Mutating a nanobody against a PilZ domain-containing protein

The target was a PilZ domain-containing protein from unclassified Acidobacteriota, or possibly one domain of it: MHNSEGRFIRSGFHRASRYPFAASIELTDVQSDRLLSARTTNLGLFGCYVHTTGPFPAGTKVSLRITHGGTSVAALGKVAHCNQNSGMGIAFTSIEPLSKAILEKWLASLRTG

The starting binder was a nanobody (VHH) of 123 residues: QVQLVESGGGLVQAGGSLRLSCAASGRTFSTYGMGWFRQAPGKERESVAAISGFSGKTHYADSVKGRFTISRDNSKNTVYLQMNSLKPEDTAVYYCAAAIGGGRLRPSWYDYWGQGTQVTVSS

Predicted starting complex, target first:
């Protein structure tokens, strides 16, 4: 079996690989339209972590846009957990179709680089 | 993917009214924030109005507040711009735009754009 990350032995499991990834992210709480601009610290196929001292509460539904290298990934998500004064984990719930190829390309380059 | 088609443009006298429509094709229209933008020849594209997908909150450029109203009908996958008290400086090509989530008065926020509809306001 090909092992690109060493974690593949649990493939198909509800966890996926996360990679260090610092990029600009804009999030919107979809109920209140409150905007938060911050930076990611990691990225995976199903989510990311956002560094901020003002995280949204767990359960908050968000729309988001991550920008890296002149391209962007847009998605709907949910705050899976938050840690006051450090950040929040975002689980993606729907990735914009045009963004899916971009996200996969970013992740492929992170695995090799 | 989302396709957007604007309609309702035309020639109108100053002081008149016009209603633009933007029909969206594709699923999940209700999850998209929508915006109207305009561009006159030789000028940068400017924001006009925006409406959020979930909350329905609206935003307007100062130059159109009190005169223009953005609204949406999710059952028809359509967003509207009602333009009242039109002035010659409102002459432009008007574009509809969409992005997942909230509506914003910033063109770079949007992934999908229509082809535009011409509005000409004569004195």

The site lay across the target's strands, with a hydrophobic patch around Val30 and Leu76, the charged Glu26, Asp33 and Arg65, and Glu96 and Leu98 where a loop entered a helix. The nanobody's CDR2 placed Phe54 on the patch and Ser52, Ser55 and Lys57 around Asp33. Tyr32 of CDR1 met Glu96, and CDR3 supplied the remaining contacts. Numbering is sequential along each chain and follows no antibody scheme.

All structures and outcomes here were computed, and none was measured. Each step mutated the incumbent, meaning the best design up to that point.

With S52G applied to the starting design, predicted binding was about the same, and the incumbent stayed. Ser52 had hydrogen-bonded to the target's Asp33. Glycine made no lasting contact, but the binder's His59 picked up a hydrogen bond to the same aspartate, which may have compensated.

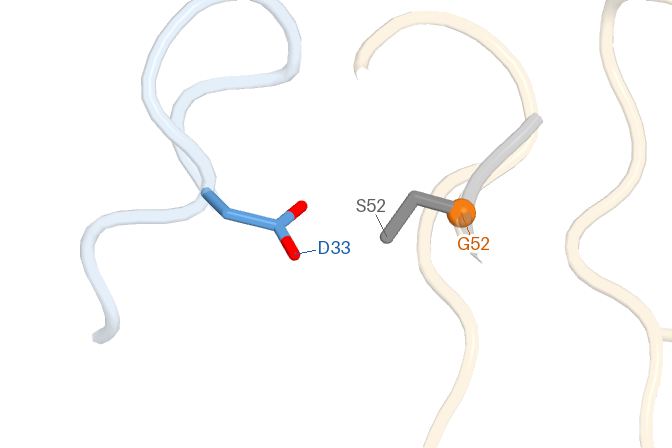
S52G is shown beside the target's Asp33, with the old side chain in gray, the new residue in orange and the target in blue. Only one of the repeated predictions is pictured each time, with dashes for its possible hydrogen bonds; the text goes by what most predictions agree on, which may be fewer bonds.

Against the incumbent, the G102S/P107E variant ranked higher for predicted binding, and both mutations were carried forward. Gly102 had only grazed the target's Ser63, whereas the serine rested against Thr28. Position 107 had no persistent contact as either proline or glutamate. The added packing offered a plausible explanation, though the two contributions could not be separated.

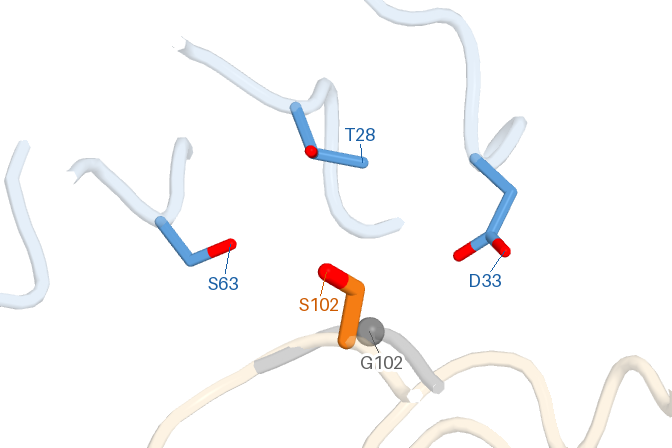
G102S is shown with the target's Thr28, Asp33 and Ser63.

Modelled binding after G101H deteriorated sharply. The glycine had just brushed the target's Ser63 and Leu76, and histidine pressed against both. The binder's Trp109 also gained contacts with Glu26 and Leu35, but its Tyr32 and Tyr112 lost their packing against Glu96 and Leu98, respectively, and its Arg104 lost a hydrogen bond to Thr28. Making room for the ring probably disturbed the fit elsewhere.

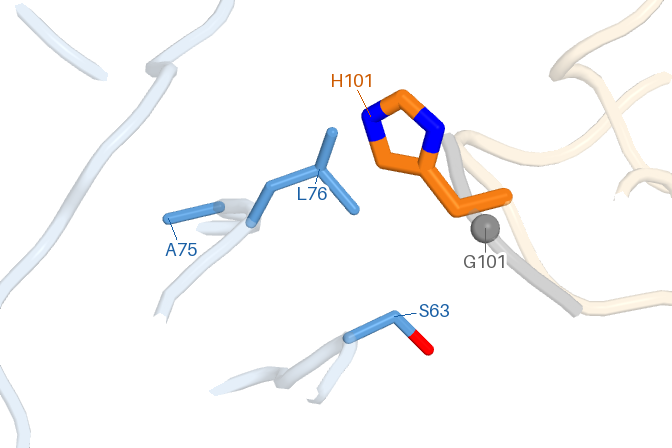
G101H is shown with the target's Ser63, Ala75 and Leu76.

With Y112W in place, binding was predicted to be reduced. Tryptophan still lay against the target's Leu98, but the tyrosine's hydrogen bond to Glu96 was gone. Either ring could evidently cover the leucine, so the likely cost was the loss of a hydroxyl well placed for the carboxylate.

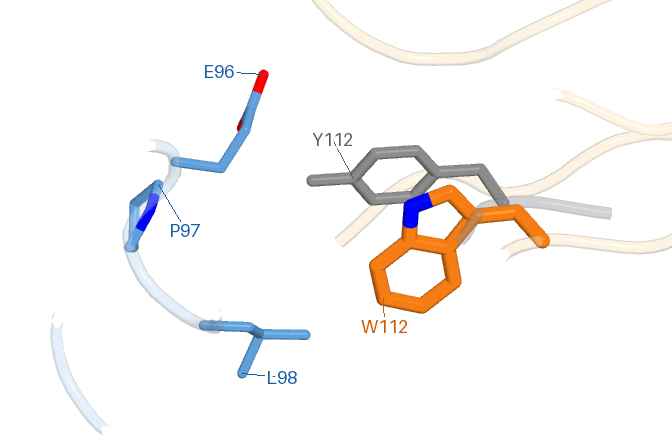
Y112W is shown with the target's Glu96, Pro97 and Leu98.

The S52K/I100Y variant ranked far below the incumbent for computed binding. Lys52 formed a salt bridge with the target's Asp33 in place of the serine's hydrogen bond. In CDR3, Tyr100 kept the isoleucine's contacts with the target's Ala74, Ala75, Leu76 and Glu96, reached Ile95 and hydrogen-bonded to Ser94. Elsewhere in the binder, Trp109 gained a hydrogen bond to Glu26, but Tyr32 let go of Glu96 and Ser102 of Thr28. The larger side chains seemed to make their contacts at the expense of existing ones.

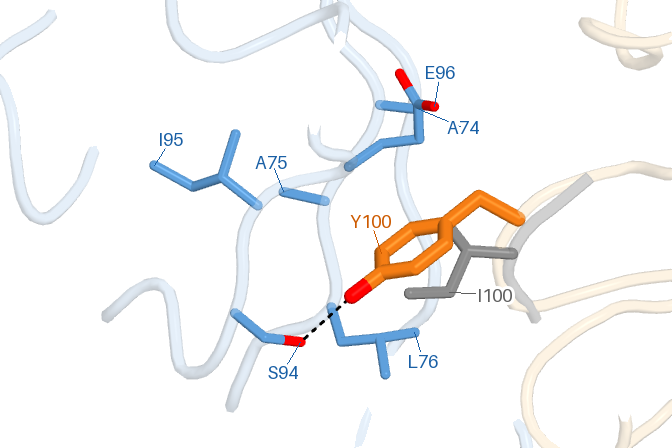
I100Y is shown with the target's Ala74, Ala75, Leu76, Ser94, Ile95 and Glu96.

Predicted binding after S52F deteriorated. The phenyl ring lay against the target's Thr28 and Asp33 but could not replace the serine's hydrogen bond, and the binder's Tyr112 came off Leu98. Since glycine had been tolerated here, nonpolar bulk beside a carboxylate was a likelier cause than the missing hydroxyl alone.

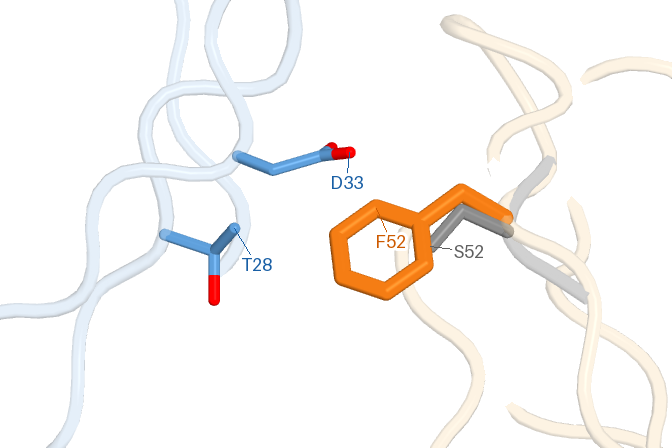
S52F is shown with the target's Thr28 and Asp33.

With S102F/R104K applied, expected binding was greatly reduced. Phe102 kept the contact with the target's Thr28 and extended to Asp33, while Lys104 traded the arginine's hydrogen bond to Thr28 for a salt bridge with Glu26. The binder's Ser52 and Lys57 both lost Asp33. The ring may have crowded CDR2 away from that aspartate, although the lysine could have shared the blame.

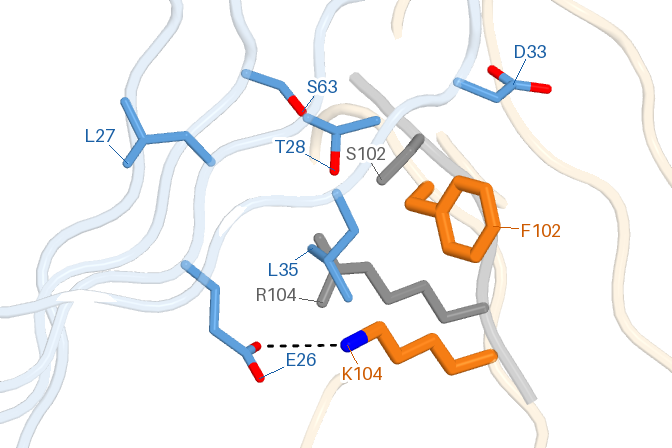
S102F/R104K is shown with target residues including Glu26, Thr28 and Asp33.

Compared with the incumbent, F54D/Y112G ranked much lower for predicted binding. Phe54 had covered the target's Val30 and Leu76; aspartate kept only Val30 and brought a charge to a hydrophobic surface. Gly112 gave up the tyrosine's contacts with Glu96 and Leu98. The binder's Thr31 now met Leu76, but its Tyr32 no longer packed against Glu96. Losing either aromatic ring could have been costly.

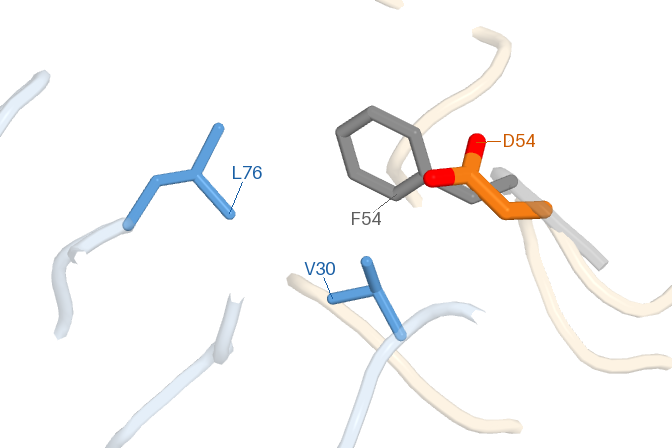
F54D is shown with the target's Val30 and Leu76.

Computed binding after D111W remained comparable, and the mutation was not kept. Asp111 had formed a salt bridge with the target's Arg65 while sitting near the similarly charged Glu96. Tryptophan instead spread over Arg65, Ser72, Ala74, Glu96, Leu98 and Ser99. The binder's Ser108 gained a backbone hydrogen bond to Arg65, and its Tyr32 lost packing against Glu96. The broader contact and relief from repulsion apparently just offset the losses.

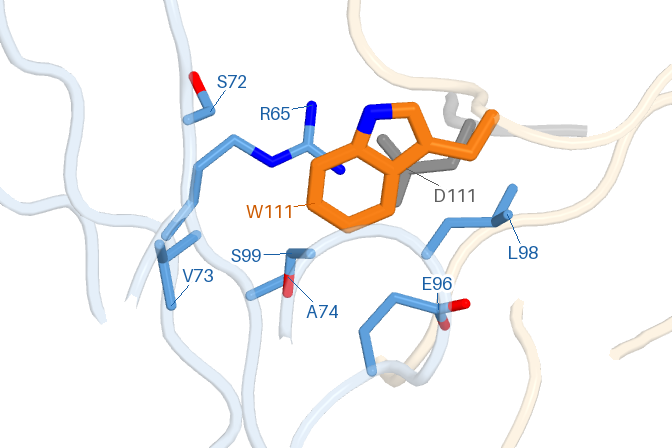
D111W is shown with target residues including Arg65, Ala74, Glu96 and Leu98.

With R104K/R106I applied, binding was predicted to weaken. Lys104 again left the target's Thr28 to pair with Glu26, while Ile106 lost the arginine's salt bridge to that glutamate and found no other partner. The binder's Ser102 also slipped off Thr28. In effect, the lysine seemed to take over the role of Arg106, leaving the threonine unattended.

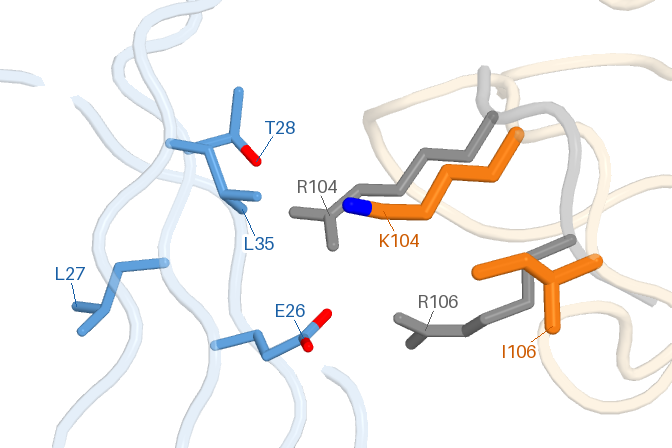
R104K/R106I is shown with the target's Glu26, Leu27, Thr28 and Leu35.

Set against the incumbent, S55F/K57D ranked far lower for modelled binding. Ser55 had hydrogen-bonded to the target's Asp33, with Lys57 lying alongside. The variant could not be placed reliably on the target, so its contacts were unknown. Chemically, removing a hydrogen-bond donor and putting a negative charge beside an aspartate both looked unfavorable.

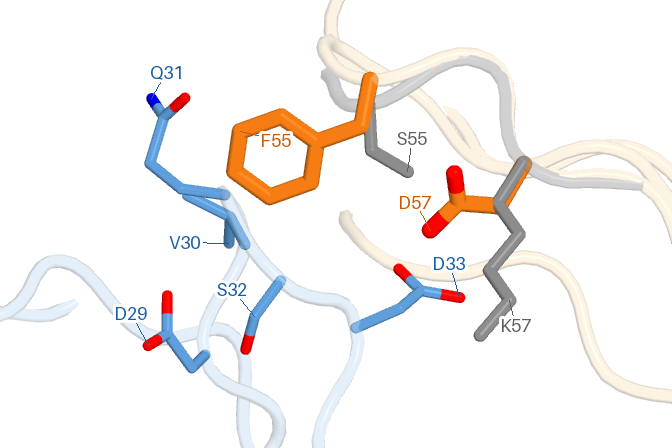
S55F/K57D is shown laid onto the earlier design's pose, beside the target's Asp29 through Asp33.

Predicted binding after Y110R fell steeply. Tyr110 had made only glancing contact with the target's Arg65, and arginine made no consistent contact. Yet the binder's Ser102 and Arg104 both lost their hold on Thr28. This suggested an indirect role, with the tyrosine perhaps supporting the shape of CDR3.

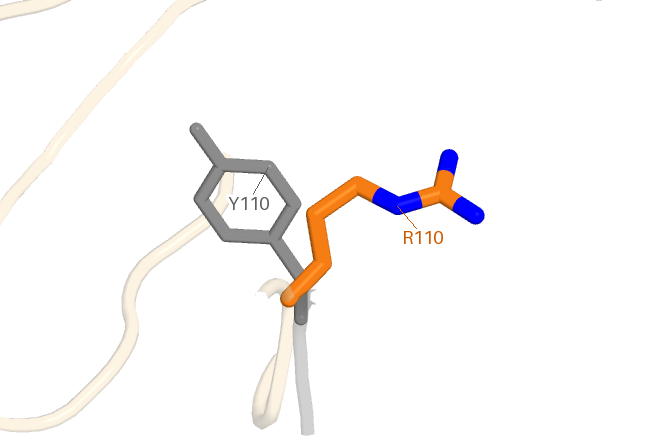
Y110R is shown with no target residue near enough to draw.

With R104D applied, computed binding was reduced. The arginine's hydrogen bond to the target's Thr28 disappeared, and aspartate offered nothing in return. It was probably too short to reach, and its charge was ill suited to a surface bearing Glu26 and Asp33.

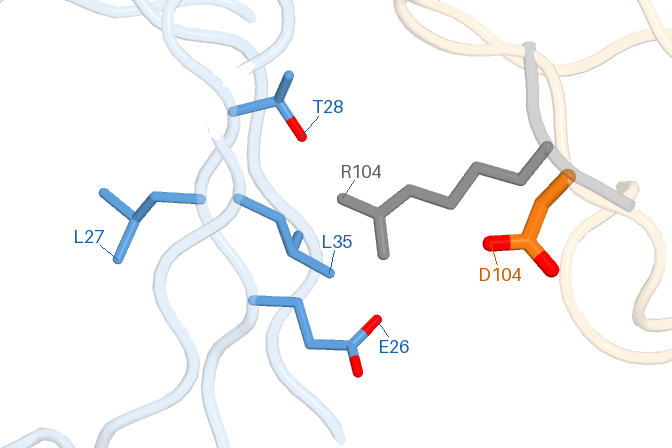
R104D is shown with the target's Glu26, Leu27, Thr28 and Leu35.

The G101Q/S102Y variant ranked far behind the incumbent for predicted binding. Gly101 had skimmed the target's Ser63 and Leu76, and Ser102 had rested on Thr28. No dependable arrangement of the complex emerged, so there were no new contacts to interpret. Together with the earlier histidine and phenylalanine at these positions, the result suggested little room for bulk.

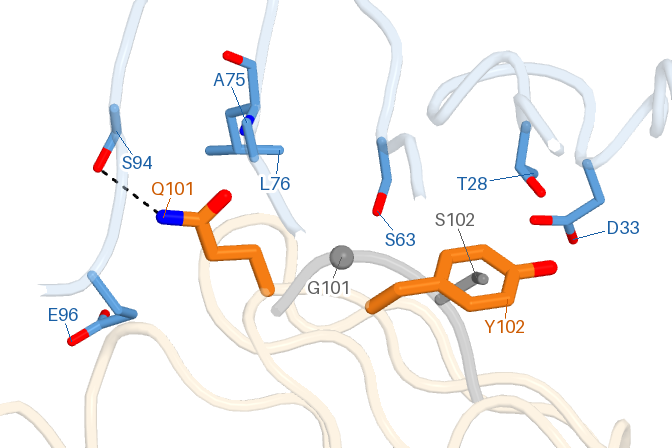
G101Q/S102Y is shown with target residues including Thr28, Asp33, Ser63 and Leu76.

Modelled binding after G33A/I100L improved, and this variant became the incumbent. The binder's residue 33, in CDR1, had no stable target contact before or after. Leu100 kept the isoleucine's contacts with the target's Ala75, Leu76 and Glu96, though not Ala74 in this model, and the binder's Ser52 lost its hydrogen bond to the target's Asp33. The contacts did not explain the gain; a better-fitting leucine and a stiffer CDR1 were both possible.

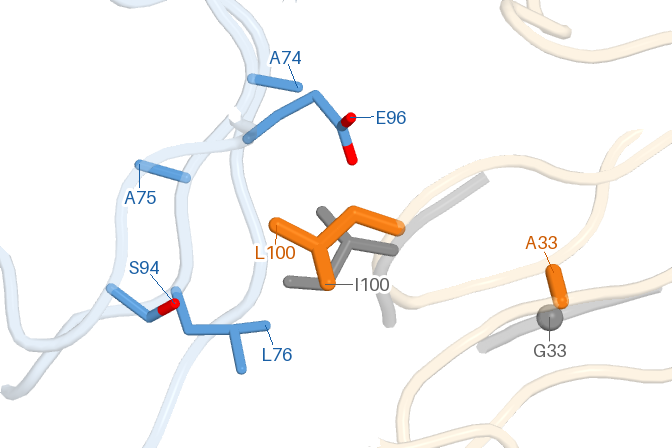
G33A/I100L is shown with the target's Ala74, Ala75, Leu76, Ser94 and Glu96.

With F54I/L100H applied, predicted binding was severely reduced. Ile54 kept only the target's Val30, and His100 lay against Ala74 and Glu96, hydrogen-bonding to the latter. Neither now covered Leu76. The binder gained hydrogen bonds from Ser52 to Asp33 and from the Gly101 backbone to Ser63, and its Asp111 no longer sat close to Glu96, but its Ser102 and Arg104 lost Thr28. The polar gains apparently could not make up for what was lost at Leu76 and Thr28.

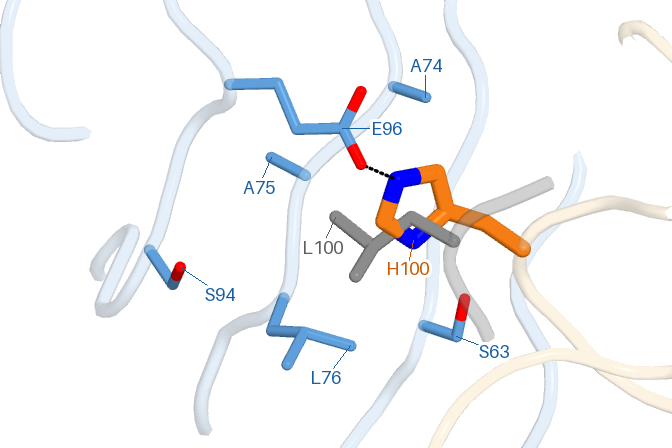
L100H is shown with target residues including Ala74, Leu76 and Glu96.

Against the incumbent, R27L ranked higher for computed binding and was carried forward. Neither arginine nor leucine at this CDR1 position made sustained contact with the target. The binder's Ser102 gained a hydrogen bond to the target's Thr28, so the benefit was presumably indirect, by a route the contacts did not reveal.

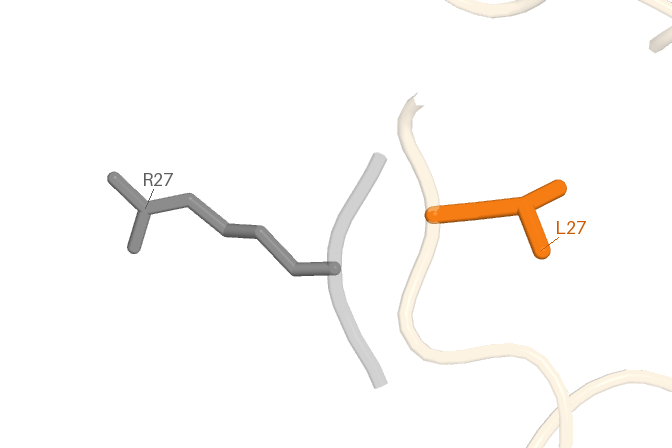
R27L is shown with no target residue close enough to appear.

Predicted binding after F54L/L100R deteriorated greatly. Between them, Phe54 and Leu100 had covered the target's Val30, Ala75, Leu76 and Glu96, and in the incumbent's model Ala74 too. The variant's position on the target was too uncertain to assign contacts. An arginine over a largely hydrophobic patch, the loss of the neighboring ring, or both may have been responsible.

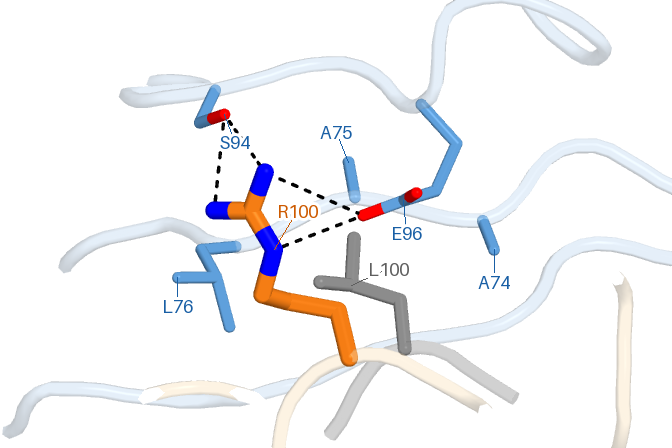
L100R is shown with the target's Ala74, Ala75, Leu76, Ser94 and Glu96.

The best design overall carried R27L/G33A/I100L/G102S/P107E. It ranked far above the start for predicted binding, and its interface was modelled with confidence.

Its sequence was: QVQLVESGGGLVQAGGSLRLSCAASGLTFSTYAMGWFRQAPGKERESVAAISGFSGKTHYADSVKGRFTISRDNSKNTVYLQMNSLKPEDTAVYYCAAALGSGRLRESWYDYWGQGTQVTVSS

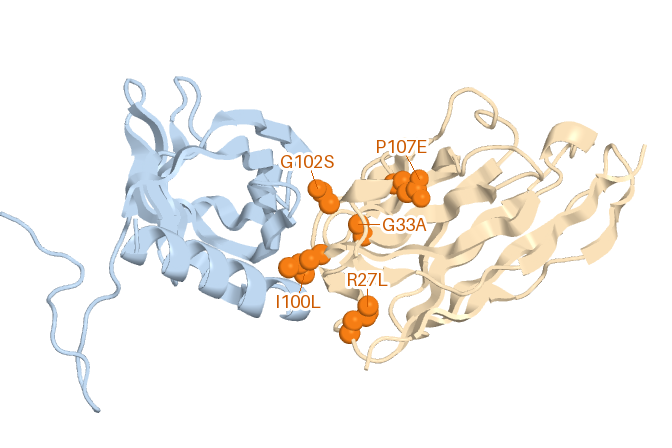
The final complex is shown with the target in pale blue, the binder in pale orange and the side chains that differ from the start as orange spheres.

Taken together, the predictions favored a hydrophobic core with well-placed polar contacts around it. The core was the binder's Phe54 over the target's Val30 and Leu76, with an aliphatic residue at 100, leucine in the best design, over Ala74, Ala75 and Leu76. These positions were only ever changed alongside another, so their individual preferences remained inferences. The neighboring binder residues did best when small, with glycine at 101 and serine at 102, the latter engaging the target's Thr28 and Ser63.

Around that core, the models favored hydrogen-bond donors and positive charges facing the target's acids. The binder's Ser55 and Lys57 met Asp33, its Arg104 and Arg106 paired with Glu26, and its Tyr32 and Tyr112 hydrogen-bonded to Glu96. Arg104 also held the target's Thr28, and Tyr112 covered its Leu98. The binder's Trp109 and Asp111 engaged Arg65, although tryptophan served about as well at 111. Tyr110 appeared worth keeping despite its slight contact, and Leu27, Ala33 and Glu107 came with improvements without steadily touching the target.

The predictions argued against bulk at binder positions 52, 101 and 102, charged or polar groups over the hydrophobic patch, and acidic residues facing Glu26 or Asp33. They also gave no reward to larger side chains that added local contacts while loosening the binder's hold on the target's Thr28, Asp33 or Glu96.